# Reshaping a nanobody against a GCN5 family acetyltransferase

Our target is a GCN5 family acetyltransferase from Actinomycetes.

Target sequence: MERRTPPKVTVRPYRPEDWDAIARIHDIARLDELRCSVGLEAFLTLAETHEEEGLFDGDLWVAEADDGTGEGPQVAGFAAFADAELTWLYVDPARYRQGIGRILLGQVLSADDSARIECTVLAGNDHARALYESAGFTVVETKTGKLAGNERFAATGHVMEWHRP

Starting nanobody, numbered sequentially along its chain: QVQLVESGGGLVQAGGSLRLSCAASGIILSELIMAWYRQDPGKQRALVARIVFEDVTSYDDSVKGRFTISRDNAKNTVHLQMNSLKPEDTAVYYCNALDLEEYKNYWGQGTQVTVSS

In silico complex, binder last:
């Protein structure tokens, strides 16, 4: 049985041609996120939510994975950061457990000079919470409010903080 | 070669009902996120109802309790049952299919719904 070569993962700034790829990744991954939290009734696409939720307000990073198959690098995830807050982090579900989320998070933490960085994780999204904890984020508050991206729904979130050493 | 064809629109009195249908060729609707949108003159299309995987549905607040989206996998169709119609519901209604695997949106040509007082 042939062993699969691990993909090469690089991170770069967003380009407009990435839109279809990050929208696809968001929409697939968001369904998974909502299934374990608020419920699929709350689903809206990236196209429907990105402007109001400020996707382009700060830094937007794209991860590319190259499997070595001759197809070249493919967009595998993205992360957005603004005003000392990690506001978006999504990885293509087909590429989970390849370290892409941690690589994106590392780029965000290294590219910004804030002493404190915040994110919020929906309660029930244990995989995302574990990722943030592995990078040194800790939960500082758990609260119920309106779901970001669809404020008709209530959501419980863990507010997490990271402190620069 | 993917086509979505809407039918079932028309003129109806306020308080009446219509059933919109969206039939697909060249694609299997059960594997897609399906939605109905409406368009008022001079405005962007607005989401009315959506059906996602596991047949979970959602609705714009203005139609909750009056409209029902459903999927018939055997006929490869999606429907919008429109009850208790109001003149405000007058619009062109569009079927939308989102294929997440290839990340493509497909649209029908629309069907007019007109609700008279």
């Amino acid at each position: 049985m042939e062993r699969r070569t691990p993909p090469k993962v690089t991170v770069r700034p967003y380009r407009p041609e990435d839109w279809d790829a990050i929208a696809r990744i968001h929409d697939i991954a968001r369904l998974d996120e909502l299934r374990c939290s608020v419920g699929l009734e709350a689903f809206l696409t990236l196209a429907e939510t990105h402007e109001e939720e400020g996707l382009f307000d700060g830094d937007l990073w794209v991860a590319e994975a190259d499997d070595g198959t001759g197809e070249g690098p493919q967009v595998a995830g993205f992360a957005a950061f603004a005003d000392a807050e990690l506001t978006w982090l999504y990885v293509d579900p087909a590429r989970y457990r390849q370290g892409i989320g941690r690589i994106l998070l590392g780029q965000v933490l290294s590219a910004d000079d804030s002493a404190r960085i915040e994110c919020t994780v929906l309660a029930g999204n244990d995989h995302a919470r574990a990722l943030y904890e592995s990078a040194g984020f800790t939960v500082v508050e758990t609260k119920t409010g309106k779901l970001a991206g669809n404020e008709r729904f209530a959501a419980t979130g863990h507010v997490m903080e990271w402190h620069r050493p | 070669q993917v086509q979505l064809v809407e039918s079932g629109g028309g003129l109806v009195q306020a308080g009446g009902s219509l059933r919109l249908s969206c039939a697909a060729s060249g694609i299997i609707l059960s594997e897609l996120i399906m939605a109905w949108y409406r368009q008022d003159p001079g405005k962007q299309r607005a989401l009315v109802a959506r059906i996602v995987f596991e047949d979970v549905t959602s609705y714009d607040d203005s139609v909750k309790g009056r409209f029902t989206i459903s999927r018939d996998n055997a006929k490869n169709t999606v429907h919008l049952q429109m009850n208790s119609l109001k003149p405000e519901d007058t619009a062109v209604y569009y079927c939308n299919a989102l294929d997440l695997e290839e990340y493509k949106n497909y649209w029908g040509q629309g069907t007019q719904v007109t609700v008279s007082s």

Every structure and binding outcome I describe comes from computation, not measurement.

## 1. I33L and T57I

The predicted affinity verdict on I33L with T57I is no real departure from the template, my word for the best design so far. In the binder's CDR1, leucine rests against target F43 just as isoleucine does, while position 57 in CDR2 only grazes target E41 either way. The starting nanobody remains our template.

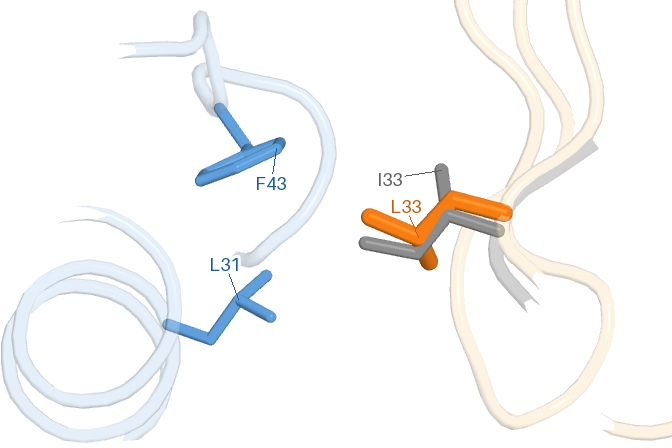
I33L beside target L31 and F43, with the old side chain gray, the new one orange and target residues blue. The close-ups each come from a single predicted structure, whose polar contacts are dashed; only those that persist from model to model count as bonds in the text.

## 2. L100W and E101Y

It is L100W with E101Y that we consider next, and predicted binding worsens sharply. In the template, both CDR3 residues hydrogen-bond through their backbones to target R24, and the leucine lies against target D27 and I28. The mutant loses both bonds: tryptophan sits on target I28 and L31, and tyrosine finds no lasting partner. I suspect the added bulk displaces the loop.

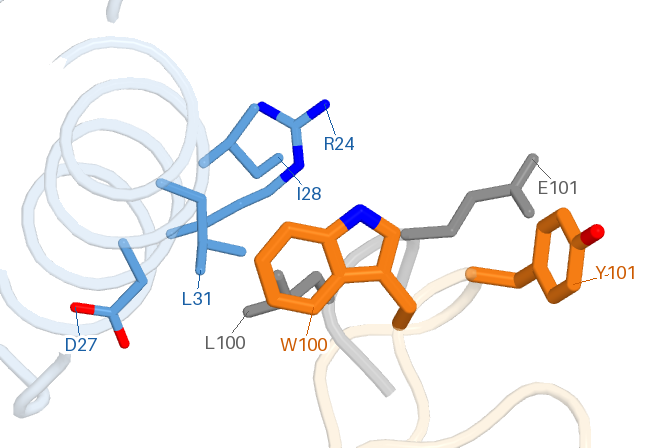
L100W and E101Y with target R24, D27, I28 and L31.

## 3. R50I and T57N

As I read the prediction, R50I with T57N is a large loss for binding. Binder R50 forms a salt bridge with target E48, which isoleucine cannot do, whereas binder T57 hardly reaches the target. The lost charge is therefore my suspect, but the mutant cannot be placed reliably, so we have no new contacts to inspect.

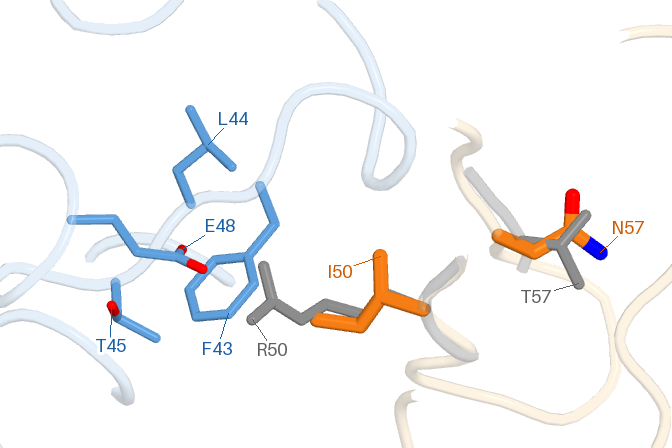
R50I and T57N laid onto the template's pose, near target F43, L44, T45 and E48.

## 4. E54L and Y103N

When E54L and Y103N are modeled, the complex is strongly destabilized. Leucine gives up CDR2's salt bridge to target R35 and gains nothing steady in return. In CDR3, the tyrosine spans target D20, A23 and R24 along a helix, while the smaller asparagine reaches only R24. Either loss could matter; this mutant cannot separate them.

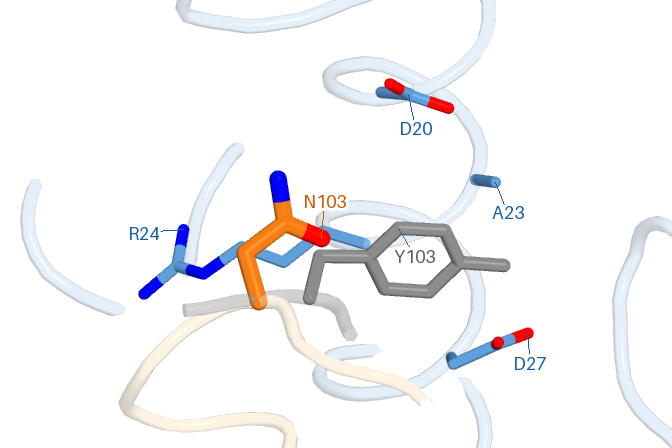
Y103N with target D20, A23, R24 and D27.

## 5. F53I and L100I

Here we model F53I with L100I, and the pair appears to enhance binding. At binder position 53, isoleucine keeps phenylalanine's contact with target L31 and adds L40, which binder V52 releases. At position 100, isoleucine loses the backbone bond to target R24 but adds L31 to its contacts with D27 and I28. Compact, branched side chains may suit this hydrophobic patch. Both substitutions enter the template.

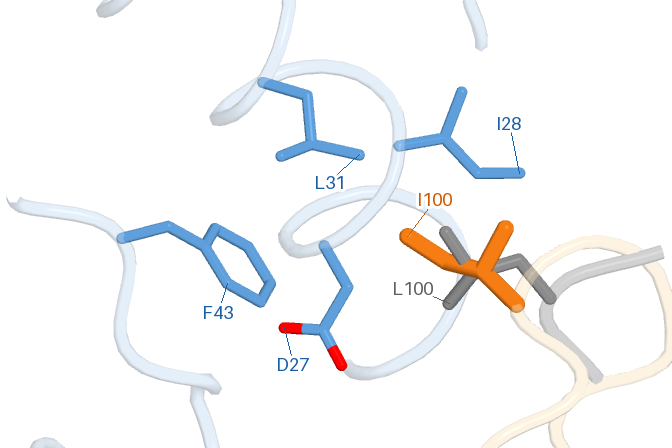
L100I with target D27, I28, L31 and F43.

## 6. S58T

For S58T, the affinity prediction reads: level with the template. This CDR2 serine leans on target E41. Threonine does too, and adds a hydrogen bond to that residue's backbone. An extra bond need not pay, perhaps because its partners must first give up water. We keep serine.

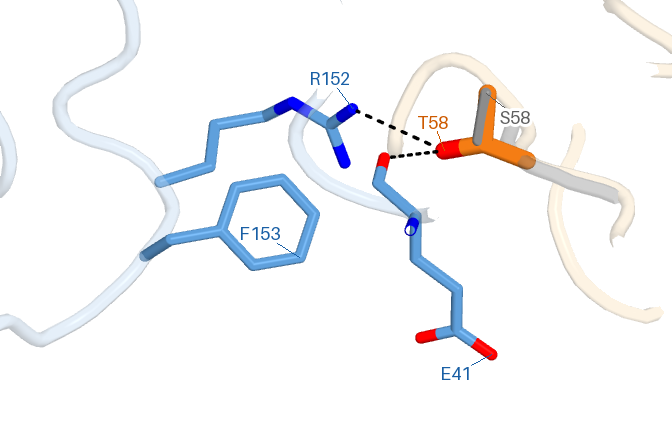
S58T with target E41, R152 and F153.

## 7. M34N

It is M34N that comes next, and predicted binding improves. Neither methionine nor asparagine at this CDR1 position stays in touch with the target, so the contacts do not explain the result. An indirect effect on loop shape is possible, but that is a guess. M34N joins the template.

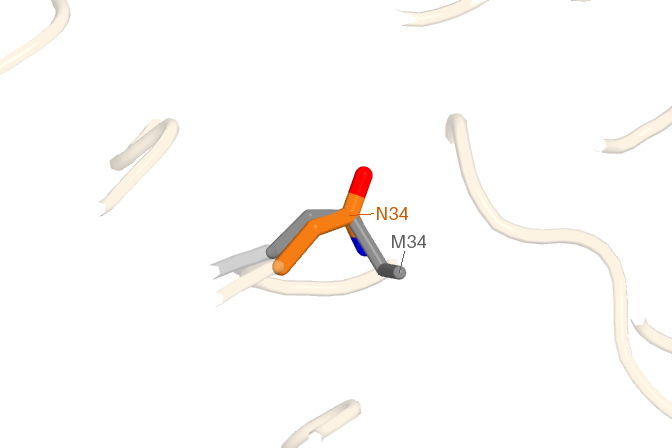
M34N, with no target residue close enough to be drawn.

## 8. E101N

The way I see it, E101N is a non-event for predicted binding. The template's glutamate holds target R24 through both a salt bridge and a backbone hydrogen bond; asparagine merely brushes target R24 and I28. Those bonds look attractive, yet they seem dispensable here. The template is unchanged.

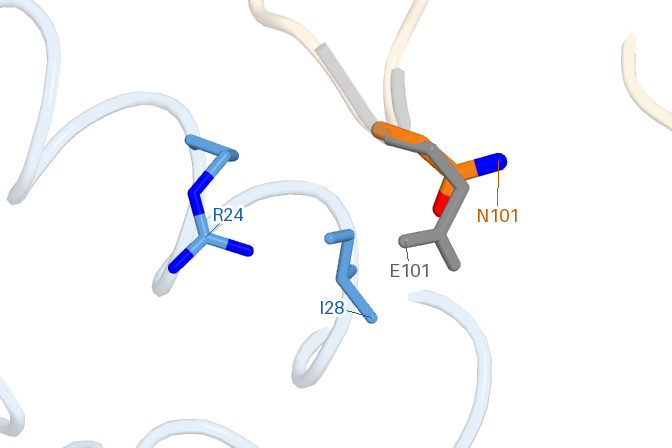
E101N with target R24 and I28.

## 9. S58T

When S58T is modeled on the template that now carries M34N, the complex is essentially unaffected. Threonine again preserves serine's contact with target E41 and adds a bond to its backbone. Either small hydroxyl side chain seems to serve, and serine stays.

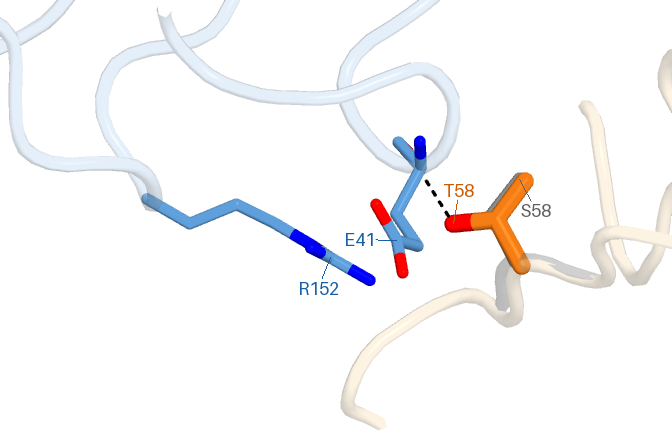
S58T with target E41 and R152.

## 10. E54P and V56I

Our next model carries E54P and V56I, which appear to leave binding about where it was. Proline abandons glutamate's salt bridge to target R35 and its contact with L40, and binder I53 slips off target L31. Isoleucine at 56 covers target L40 and E41, as valine does. Either these losses are cheap or the larger side chain offsets them. We adopt neither substitution.

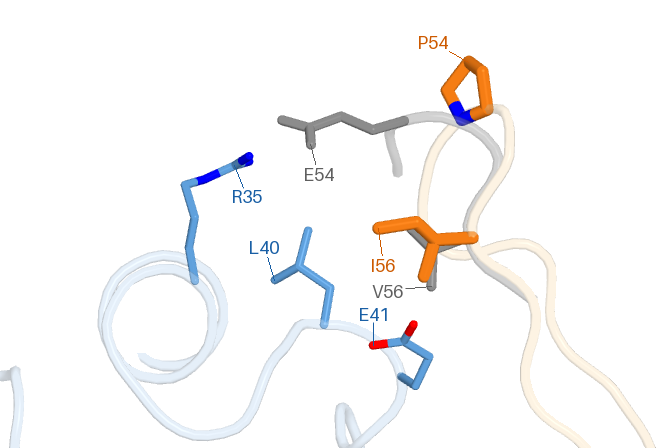
V56I and E54P with target R35, L40 and E41.

## 11. Y59I and L98Y

The predicted affinity verdict on Y59I with L98Y is an improvement over the template. Binder position 59 bonds to target R152 through its backbone with either side chain. In CDR3, leucine 98 scarcely reaches target D27 and T45, whereas tyrosine settles against both and hydrogen-bonds to D27. Binder S58 also gains bonds to target R152 and the E41 backbone, although binder K64 now approaches the similarly charged R152.

Tyrosine's reach and hydroxyl offer a tempting explanation, but the substitutions arrive together and share the credit. Both go forward.

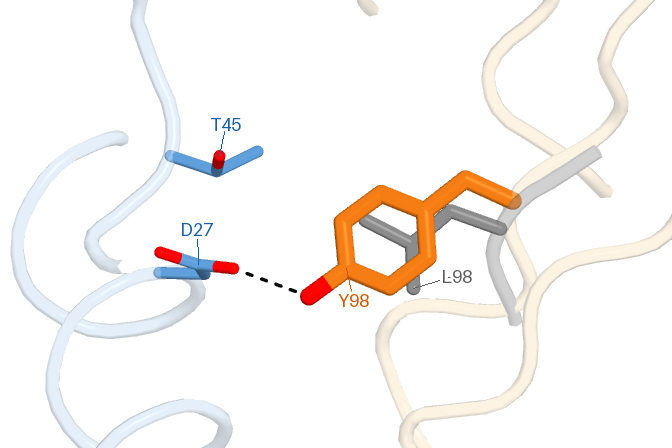
L98Y with target D27 and T45.

## 12. Y98W and I100W

Now it is the turn of Y98W with I100W, and computed binding falls steeply. Tryptophan 98 touches target D27, L31 and F43 but lacks tyrosine's hydrogen bond. Tryptophan 100 only skims target I28, where isoleucine covers D27, I28 and L31. Binder E101 also loses its bonds to target R24, and binder S58 its bond to target E41. As in mutant 2, I infer that the loop struggles with so much bulk.

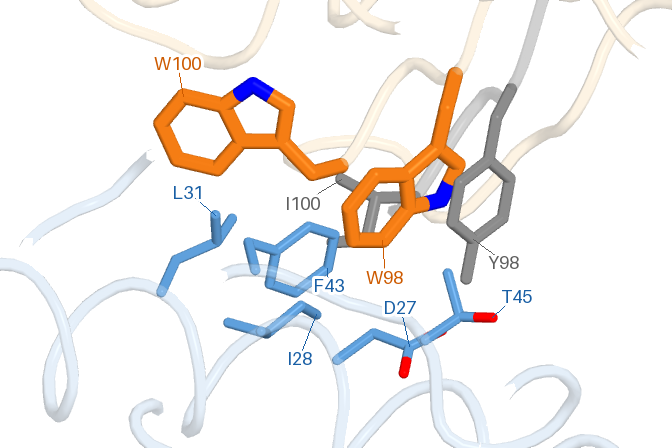
Y98W and I100W with target D27, I28, L31, F43 and T45.

## 13. I53L and Y98H

To my eye, I53L with Y98H is a loss for predicted binding. Leucine 53 retains target L31 but lets go of L40. Histidine, shorter than tyrosine, loses target T45 and the hydrogen bond to D27, which it now hardly meets. Binder Y103 also parts from target W19. Poorer reach at 98 is a plausible cause, though not an isolated one.

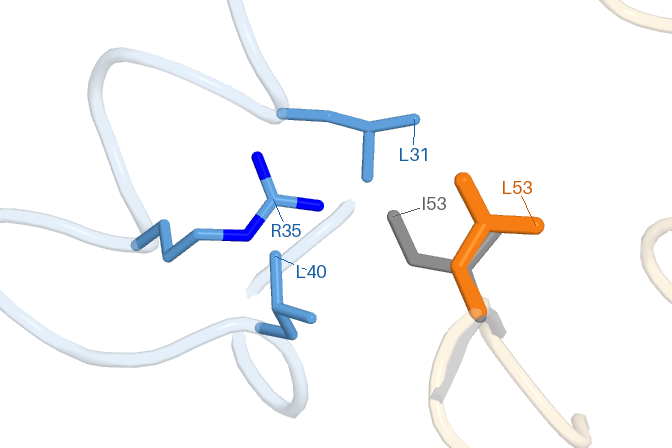
I53L with target L31, R35 and L40.

## 14. V56L and Y98N

When we model V56L with Y98N, the complex is greatly destabilized. Leucine 56 keeps valine's partners, target L40 and E41. Asparagine 98, however, loses target D27 and only grazes T45. Elsewhere, binder S58, E101 and Y103 loosen their hold on target E41, R24 and W19, respectively. The pattern suggests that tyrosine 98 helps seat the wider interface.

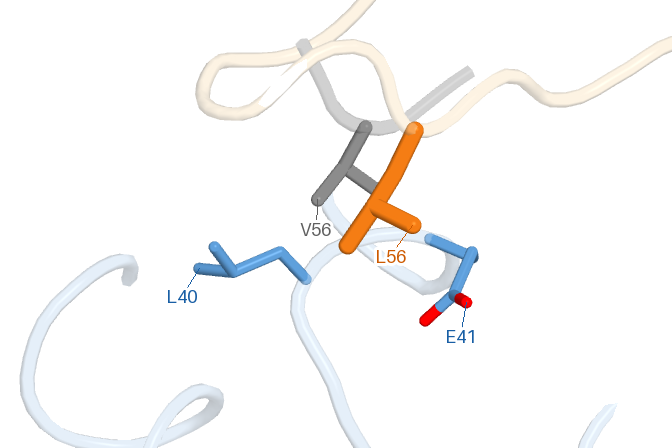
V56L with target L40 and E41.

## 15. V56I and T57I

What we model here is V56I with T57I, and binding appears largely unaffected. Binder position 56 still lies against target L40 and E41, and 57 remains at the fringe of E41. Binder E54 leaves target L40, while binder K64 moves away from target R152. The extra hydrocarbon finds no new partner, and we keep the template.

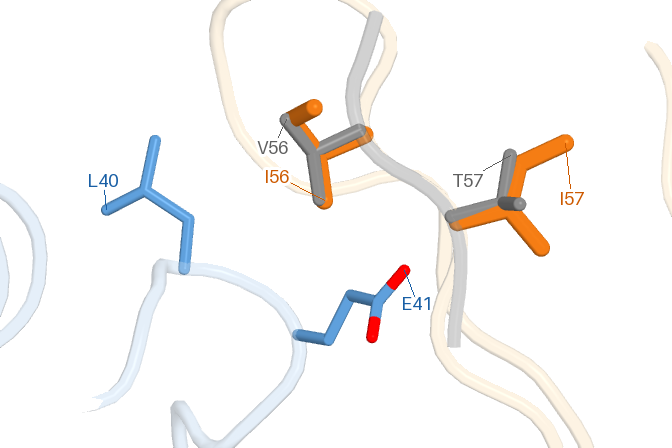
V56I and T57I with target L40 and E41.

## 16. I53R

For I53R, the affinity prediction is no appreciable change. Arginine keeps contact with target L31, perhaps through its hydrocarbon stem, but loses L40. Binder E54 also leaves target L40, and binder S58 drops its hydrogen bonds to target E41 and R152. The contacts do not tell us why this costs so little. Isoleucine stays.

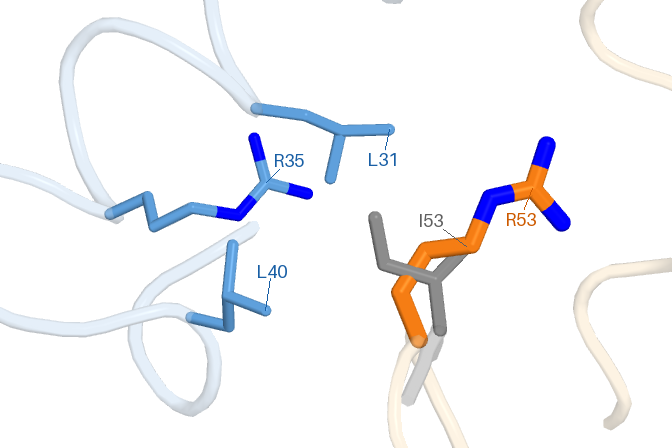
I53R with target L31, R35 and L40.

## 17. V52I and S58N

It is V52I with S58N that we examine here, and predicted binding worsens. Isoleucine 52 meets target F43, as valine does. Asparagine 58 keeps serine's bond to the target E41 backbone but no longer nestles against that residue or bonds to target R152. Binder R50 loses its bond to the target F43 backbone, and binder E54 leaves target L40. Two larger side chains may be nudging CDR2 out of place, and neither is kept.

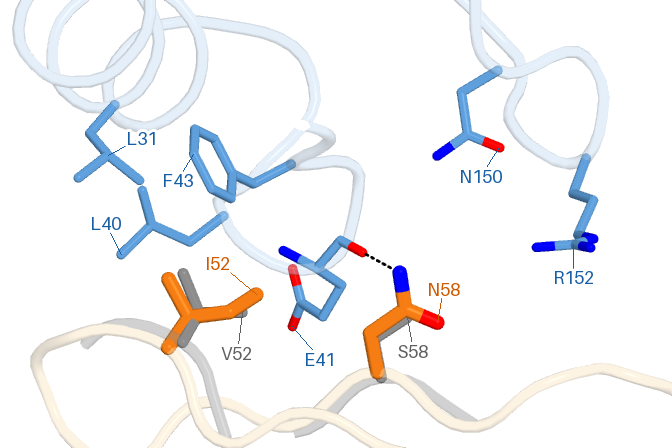
S58N and V52I with target L31, L40, E41, F43, N150 and R152.

## What this target wants

The best design overall is mutant 11, carrying M34N, F53I, Y59I, L98Y and L100I. It is predicted to bind far better than the starting nanobody, and its interface is modeled with confidence.

Final sequence: QVQLVESGGGLVQAGGSLRLSCAASGIILSELINAWYRQDPGKQRALVARIVIEDVTSIDDSVKGRFTISRDNAKNTVHLQMNSLKPEDTAVYYCNAYDIEEYKNYWGQGTQVTVSS

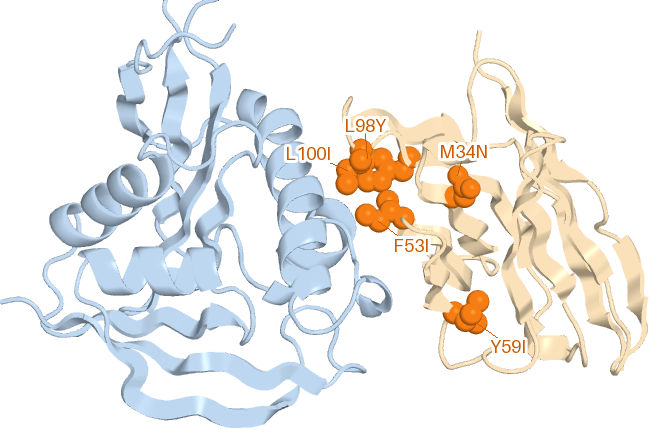
The whole final complex, with the target pale blue, the binder pale orange and side chains that differ from the start as orange spheres.

So what should we take home? In CDR3, the predictions favor tyrosine at 98, long enough to reach target T45 and hydrogen-bond to D27. They favor a compact hydrophobic residue such as isoleucine at 100, against target D27, I28 and L31, and tyrosine at 103, spread across target W19, D20, A23 and R24.

In CDR2, they favor arginine at 50 opposite target E48, modest aliphatic side chains at 52, 53 and 56 around target L31, L40 and F43, and serine or threonine at 58 beside target E41. Framework residues Y37 and D61 add polar contacts to target E48 and R152, though neither is varied. Asparagine at binder position 34 is favored without any steady contact. There is also some latitude: arginine is tolerated at 53, and the salt bridges from binder E54 and E101 can each disappear with little predicted cost.

The predictions discourage tryptophan at 100, replacing the tyrosines at 98 or 103, removing the charge at 50, and enlarging 52 and 58 together. Each warning comes from paired substitutions, so the blame on any one position remains an inference.